The target, an MBG domain-containing protein from Algoriphagus aestuariicola (possibly a single domain of it): EGNLEITERAIEVTADDQTKVYGEADPALTYQITSGSLAFSDAFTGALGRDAGEDVGNYAITQGTLALSSNYDLSFVEGNLEIT

The starting binder, an antibody Fv: VH: QVQLVQSGGEVKKPGASVKVSCKASGYTFTNDQISWVRQAPGQGLEWMGWIIPADGQTNYEQKFQGRVTMTTDTSTGTAYMELRSLTSDDTAVYYCARIYQDKYNPDVTMYMDVWGQGTTVTVSS VL: DIQLTQSPDSLAVSLGERATINCKSSQSLYLKNLKKNALAWYQQKPGQPPKLLIYWASTRASGVPDRFSGSGSGTDFTLTISSLQAEDVAVYYCQQLAGVPWTFGGGTKVDIK

The site lay mostly on the target's loops, with one stretch running from about S41 to E54 and another from Q63 to N71. The antibody's CDR-H3 reached toward R50 and D26, CDR-L1 lay along Q63 to N71, and CDR-L3 met A43, T45 and S69. Binder residues carry H: or L: for the heavy or light chain, target residues have no prefix, and numbering is sequential along each chain. All structures and outcomes here were computed, not measured.

The first mutant was L:N33H, in CDR-L1, where the asparagine rested against Q63 and hydrogen-bonded to the backbone of L66. With this mutation, predicted affinity rose. The histidine stayed against Q63, added a hydrogen bond to it, and bonded to the backbone of G64 in place of L66. A flat, polar ring may suit this spot because it can pack and hydrogen-bond at once. This mutant became the working design, the base for further mutations and the standard they were judged against.

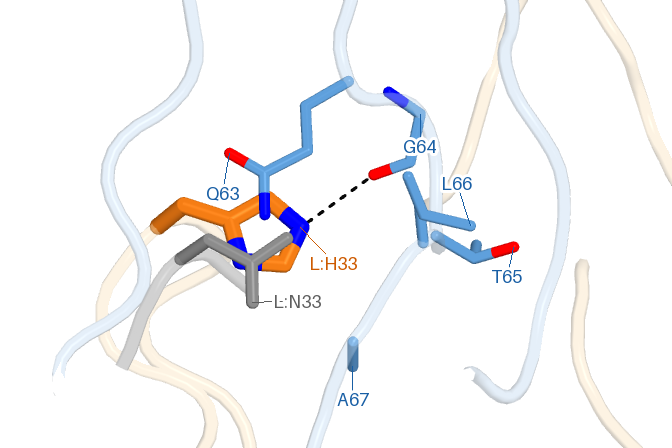
L:N33H beside Q63, G64 and L66, with the old side chain in gray, the new one in orange and target residues in blue. Here and below, any dashes link polar atoms that lie close in one sampled model; some don't hold up in repeat predictions, and the text doesn't count them.

L:A98G removed a methyl group from a CDR-L3 residue whose backbone hydrogen-bonded to that of S69. Checked in silico, it looked like a wash. Glycine made the same bond, suggesting that the methyl contributed little. The working design kept its alanine.

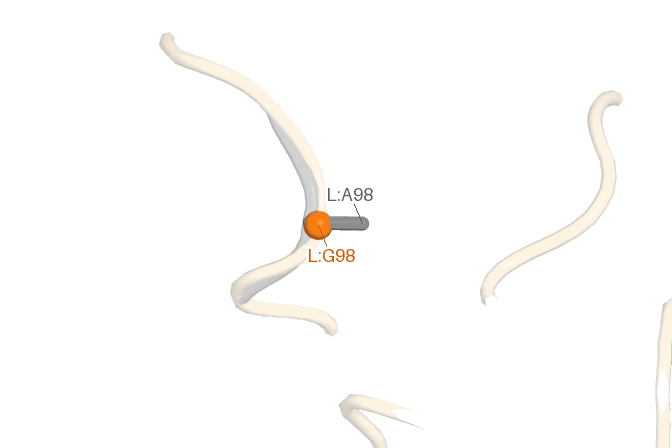
L:A98G, with no target residue near enough to draw.

Next door, L:L97F put an aromatic ring in place of a leucine that only grazed T45. It sharply reduced predicted binding and was dropped. The complex could not be modelled with confidence, so there were no new contacts to read. One possibility is that the ring was too bulky for the loop to keep its shape.

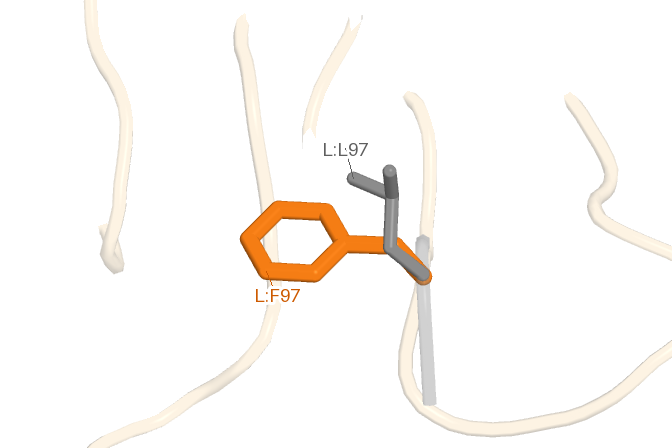
L:L97F, with no target residue in drawing range.

L:A98P returned to the alanine that paired with the S69 backbone. In its presence, modelled binding appeared enhanced. Proline kept that bond, while the packing around T45 shifted: H:W50 and H:M110 came into contact and L:W102 stopped packing there. H:T109 also left T65. Proline restricts its own backbone, so it may have held CDR-L3 in a shape that fit the target. It joined L:N33H in the working design.

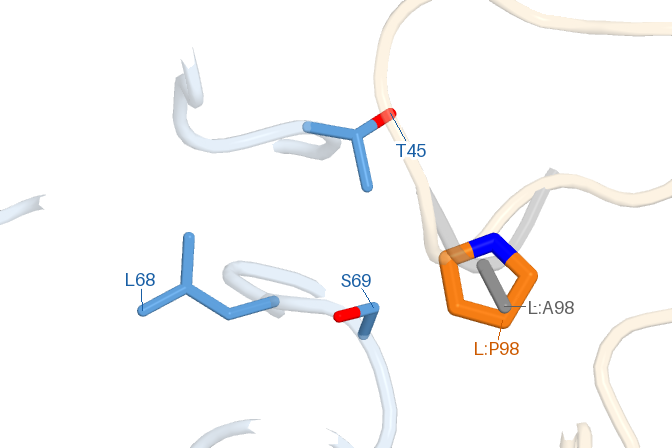
L:A98P with target residues T45, L68 and S69.

L:H33P placed a proline in CDR-L1, replacing the histidine that leaned on Q63. Predicted affinity fell steeply, and the histidine stayed. Proline still touched Q63, but H:Y104 lost a hydrogen bond to E54, and H:M110 came away from T45 and G46. Unlike asparagine and histidine, proline cannot donate a hydrogen bond, and its rigidity may have disturbed how the whole antibody sat.

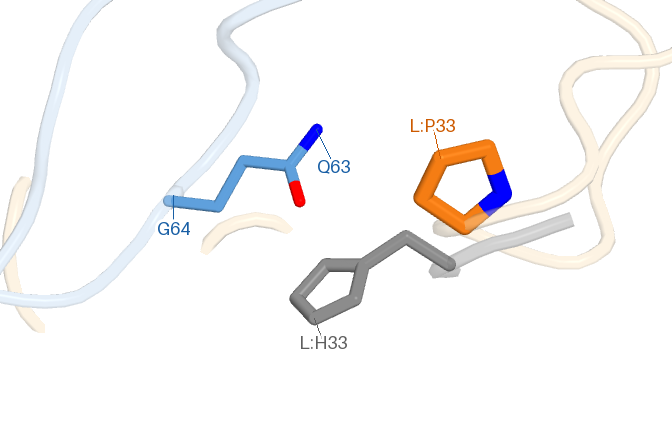
L:H33P beside target residues Q63 and G64.

In CDR-H3, H:M110F replaced a methionine lying across T45, G46 and T65. The calculation showed little difference. Phenylalanine covered the same residues, so one hydrophobic side chain apparently stood in for the other without adding anything. The working design was unchanged.

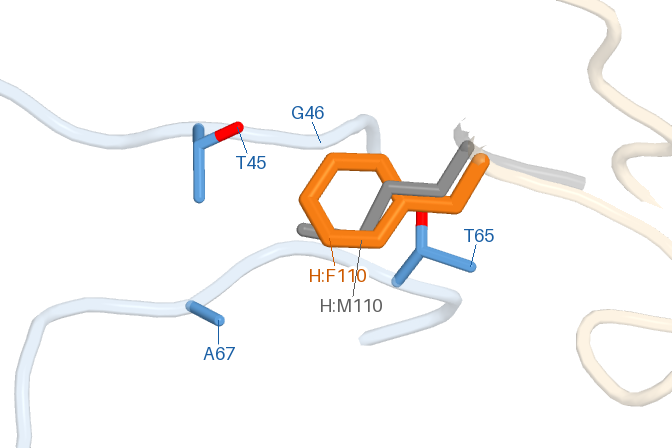
H:M110F with target residues T45, G46, T65 and A67.

H:P106N exchanged the CDR-H3 proline that sat against G64 for a more flexible, polar residue. It reduced predicted binding and was not kept. The asparagine packed against R50 and hydrogen-bonded to its backbone and to T62. Its neighbours rearranged too: H:K103 traded its salt bridge with D26 for one with E54, and its backbone bond with R50 passed to H:Y104. The new bonds probably did not make up for losing the loop shape that proline had supported.

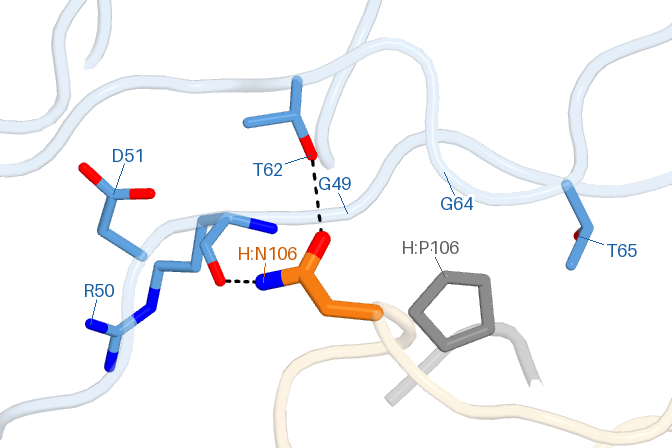
H:P106N among target residues including R50, T62 and G64.

L:L97D introduced a negative charge at the CDR-L3 leucine, whose backbone now hydrogen-bonded to T45. With aspartate there, modelled binding appeared greatly diminished, and the mutant was set aside. The backbone bond survived, but H:M110 lost its packing with T45 and G46, and L:W102 lost a hydrogen bond to T45. The leucine may have supported these nearby binder residues in a way that a short, charged side chain could not.

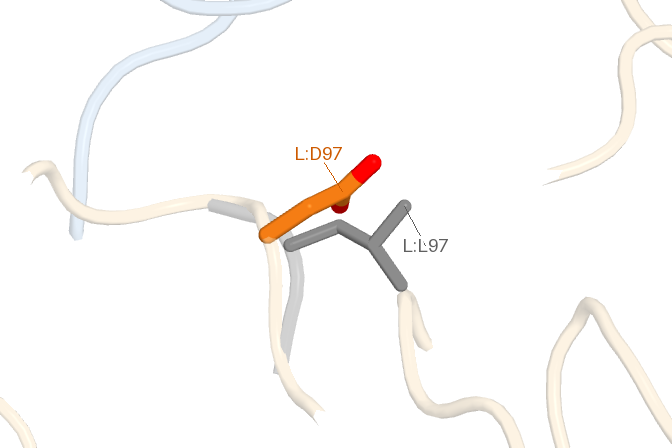
L:L97D, with no target residue close enough to appear.

H:M110L tried a branched side chain in place of the methionine spanning T45, G46 and T65. Predicted affinity held steady. Leucine reached only T65, which suggested that packing on T45 and G46 from this position was dispensable. Methionine remained in the working design.

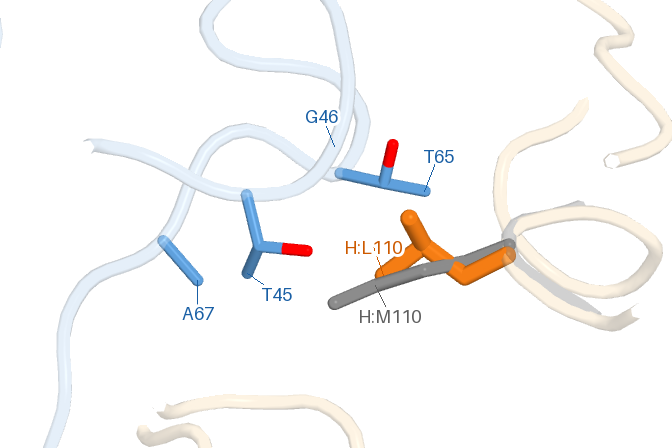
H:M110L with target residues T45, G46, T65 and A67.

In CDR-L2, L:W56S cut back a tryptophan that just brushed T65. In silico, the change came out about even and was not adopted. Serine made no consistent contact with the target. Elsewhere, H:Q33 and H:Q101 gained contacts along G46 to L48, while H:Y104, L:L34 and L:W102 lost theirs with E54, T65 and T45, respectively. These shifts may have offset one another.

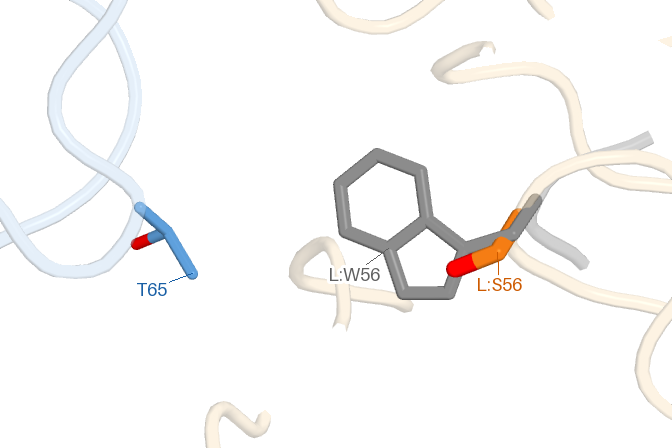
L:W56S beside target residue T65.

L:P98K put a long, positively charged side chain in place of the proline bonded to the S69 backbone. It cut predicted binding severely, so the proline stayed. No reliable arrangement of the complex emerged. Since alanine and glycine had both been workable here, the trouble may have been lysine's size or charge as well as the loss of rigidity.

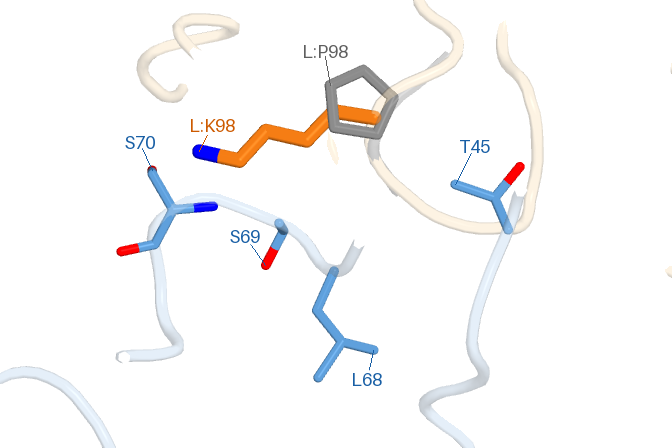
L:P98K laid onto the earlier design's pose, with target residues T45, L68, S69 and S70.

L:L97S swapped the leucine whose backbone bonded to T45 for a small, polar residue. In its presence, computed binding appeared diminished, and leucine was retained. Serine kept the backbone bond, so the contacts did not explain the loss. Taken with phenylalanine and aspartate, it suggested that the loop needed a hydrophobic side chain of about leucine's size.

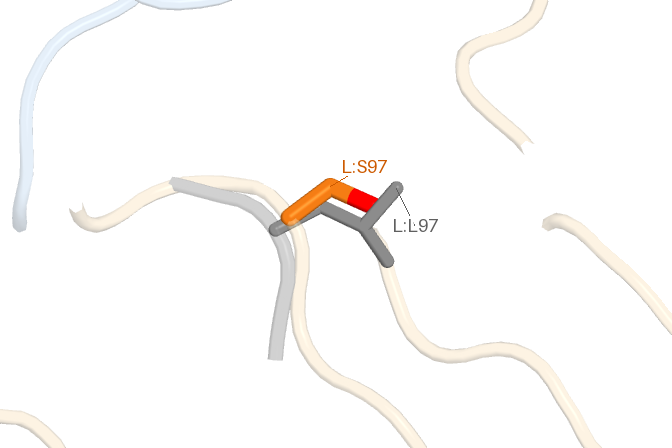
L:L97S, with no target residue near enough to show.

L:G99N added a side chain to a CDR-L3 glycine that had only glancing contact with S69. Predicted affinity dropped a long way, and the mutation was discarded. The asparagine packed against S69, which by itself gave no reason for the drop. Glycine can adopt backbone angles that are costly for most residues, and this loop may have depended on that freedom or on its small size.

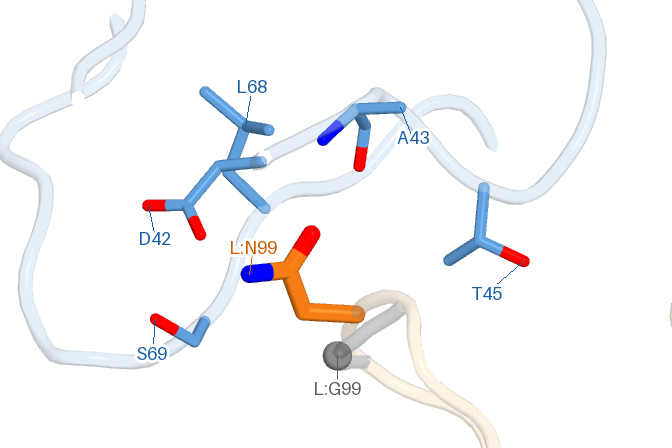
L:G99N among target residues including A43, T45 and S69.

H:Y104K replaced the CDR-H3 tyrosine that lay over R50, D51 and A52 and hydrogen-bonded to R50 and E54. Checked computationally, it looked like a downgrade and was not kept. Lysine formed a salt bridge with E54 and still touched R50 and A52, but it left D51 and brought a positive charge close to R50. H:K103 also lost its salt bridge with D26. A neutral aromatic ring with a hydroxyl seemed the better match for this patch of mixed charge.

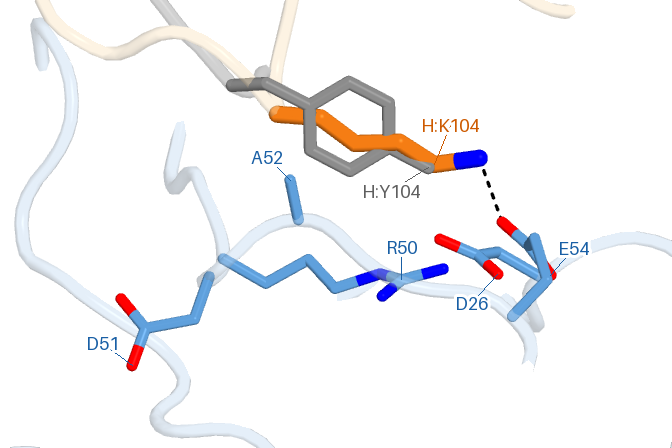
H:Y104K with target residues D26, R50, D51, A52 and E54.

H:K103G removed the neighbouring lysine, which formed the salt bridge with D26, packed against R50 and paired with the R50 backbone. The mutation weakened predicted binding, so lysine stayed. Glycine kept only the backbone bond, while H:Y104 slipped off D51 and L:K32 lost a salt bridge with D73. The lysine's salt bridge and packing were apparently worth more than any repulsion from R50.

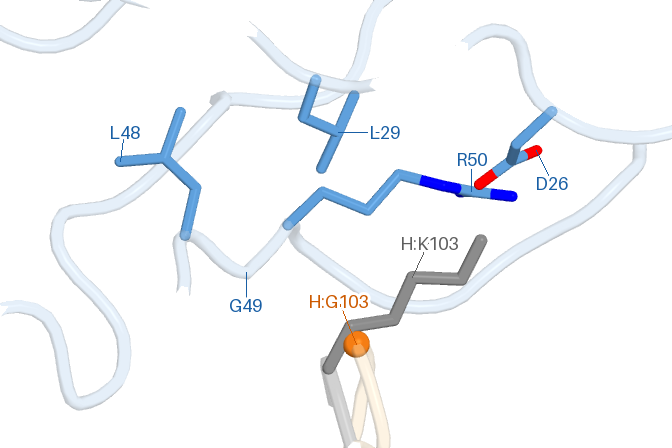
H:K103G near target residues including D26, L29 and R50.

L:P98Q tried a long but uncharged side chain at the proline paired with S69. With glutamine present, modelled binding appeared much weaker, and the mutant was rejected. As with lysine, the antibody could not be placed on the target with confidence. Charge alone was therefore an unlikely explanation, and the position seemed to need a compact residue.

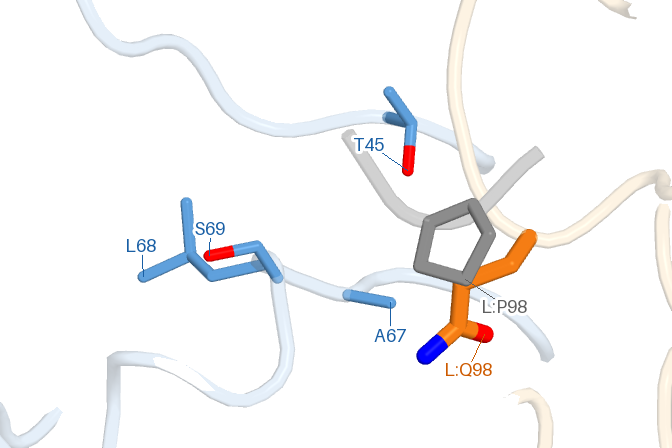
L:P98Q with target residues T45, A67, L68 and S69.

In CDR-L1, L:L34F enlarged a leucine that rested on T65. Predicted affinity fell sharply, and leucine was kept. The ring touched G64 as well as T65, but the hydrogen bonds from H:Y104 to E54 and from the L:L97 backbone to T45 disappeared, as did the H:M110 contact with G46. Although H:Q101 and L:K32 gained polar contacts, the extra bulk may have pushed the other loops out of position.

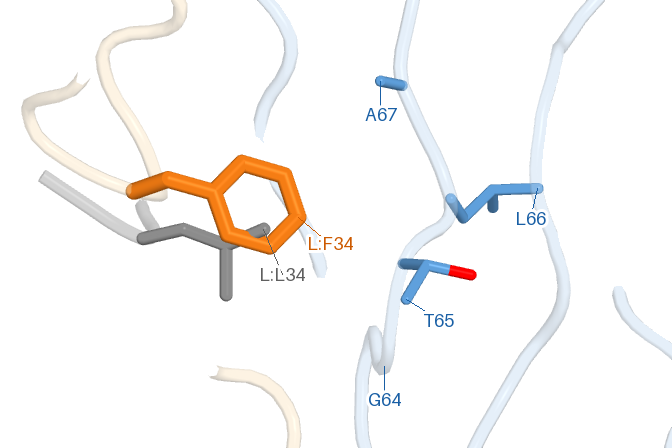
L:L34F beside target residues G64, T65, L66 and A67.

H:M110R put a charged arginine in place of the methionine on T45, G46 and T65. In silico, it looked like an upgrade, and it entered the working design. The arginine itself had no stable contact with the target. Instead, H:Q101 packed against G46 and hydrogen-bonded to T65 and the backbone of A47, while the bonds from H:Y104 to E54, L:P98 to S69 and L:W102 to T45 were lost. Phenylalanine and leucine had suggested that packing from this position mattered little, so arginine may have helped by leaving that surface to H:Q101, though the contacts did not settle the cause.

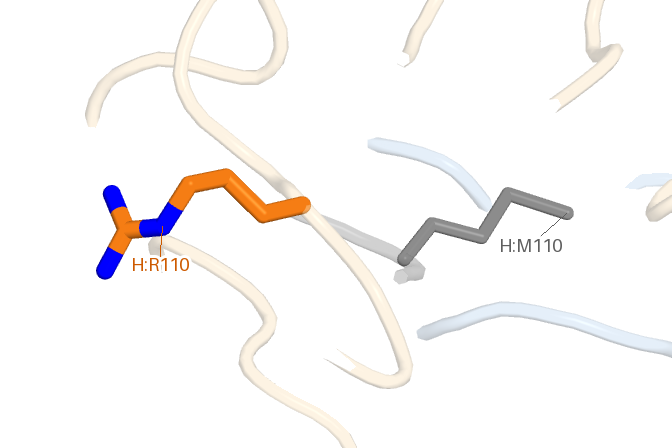
H:M110R, with the old binder laid onto the new pose and no target residue close enough to draw.

The best design overall was L:N33H + L:A98P + H:M110R. It was predicted to bind far better than the starting antibody, and its interface was modelled with confidence.

Its sequence: VH: QVQLVQSGGEVKKPGASVKVSCKASGYTFTNDQISWVRQAPGQGLEWMGWIIPADGQTNYEQKFQGRVTMTTDTSTGTAYMELRSLTSDDTAVYYCARIYQDKYNPDVTRYMDVWGQGTTVTVSS VL: DIQLTQSPDSLAVSLGERATINCKSSQSLYLKHLKKNALAWYQQKPGQPPKLLIYWASTRASGVPDRFSGSGSGTDFTLTISSLQAEDVAVYYCQQLPGVPWTFGGGTKVDIK

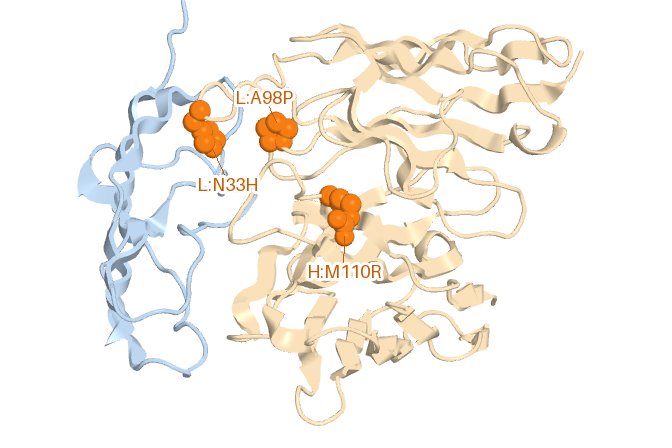
The whole final complex, with the target in pale blue, the binder in pale orange and the side chains that differ from the start as orange spheres.

Around the target's R50, the predictions favored a CDR-H3 with lysine at H:103 to reach D26, tyrosine at H:104 to cover R50 and A52, and proline at H:106 against G64. At H:110, arginine did better than the hydrophobic residues tried, with H:Q101 making the polar contacts to A47 and T65. Along Q63 to T65, the preference was for a polar ring at L:33 and the modest bulk of leucine at L:34. Near T45 and S69, CDR-L3 did best with leucine, proline and glycine at L:97 to L:99, probably because they shaped a backbone that did the hydrogen bonding.

The changes to avoid, by these predictions, were phenylalanine at L:34 or L:97, small polar or acidic residues at L:97, long side chains at L:98, asparagine at L:99 or H:106, proline at L:33, glycine at H:103 and lysine at H:104. Several of those made new contacts and still fared worse, so an added contact seemed to count for less than keeping the surrounding loops seated on the target.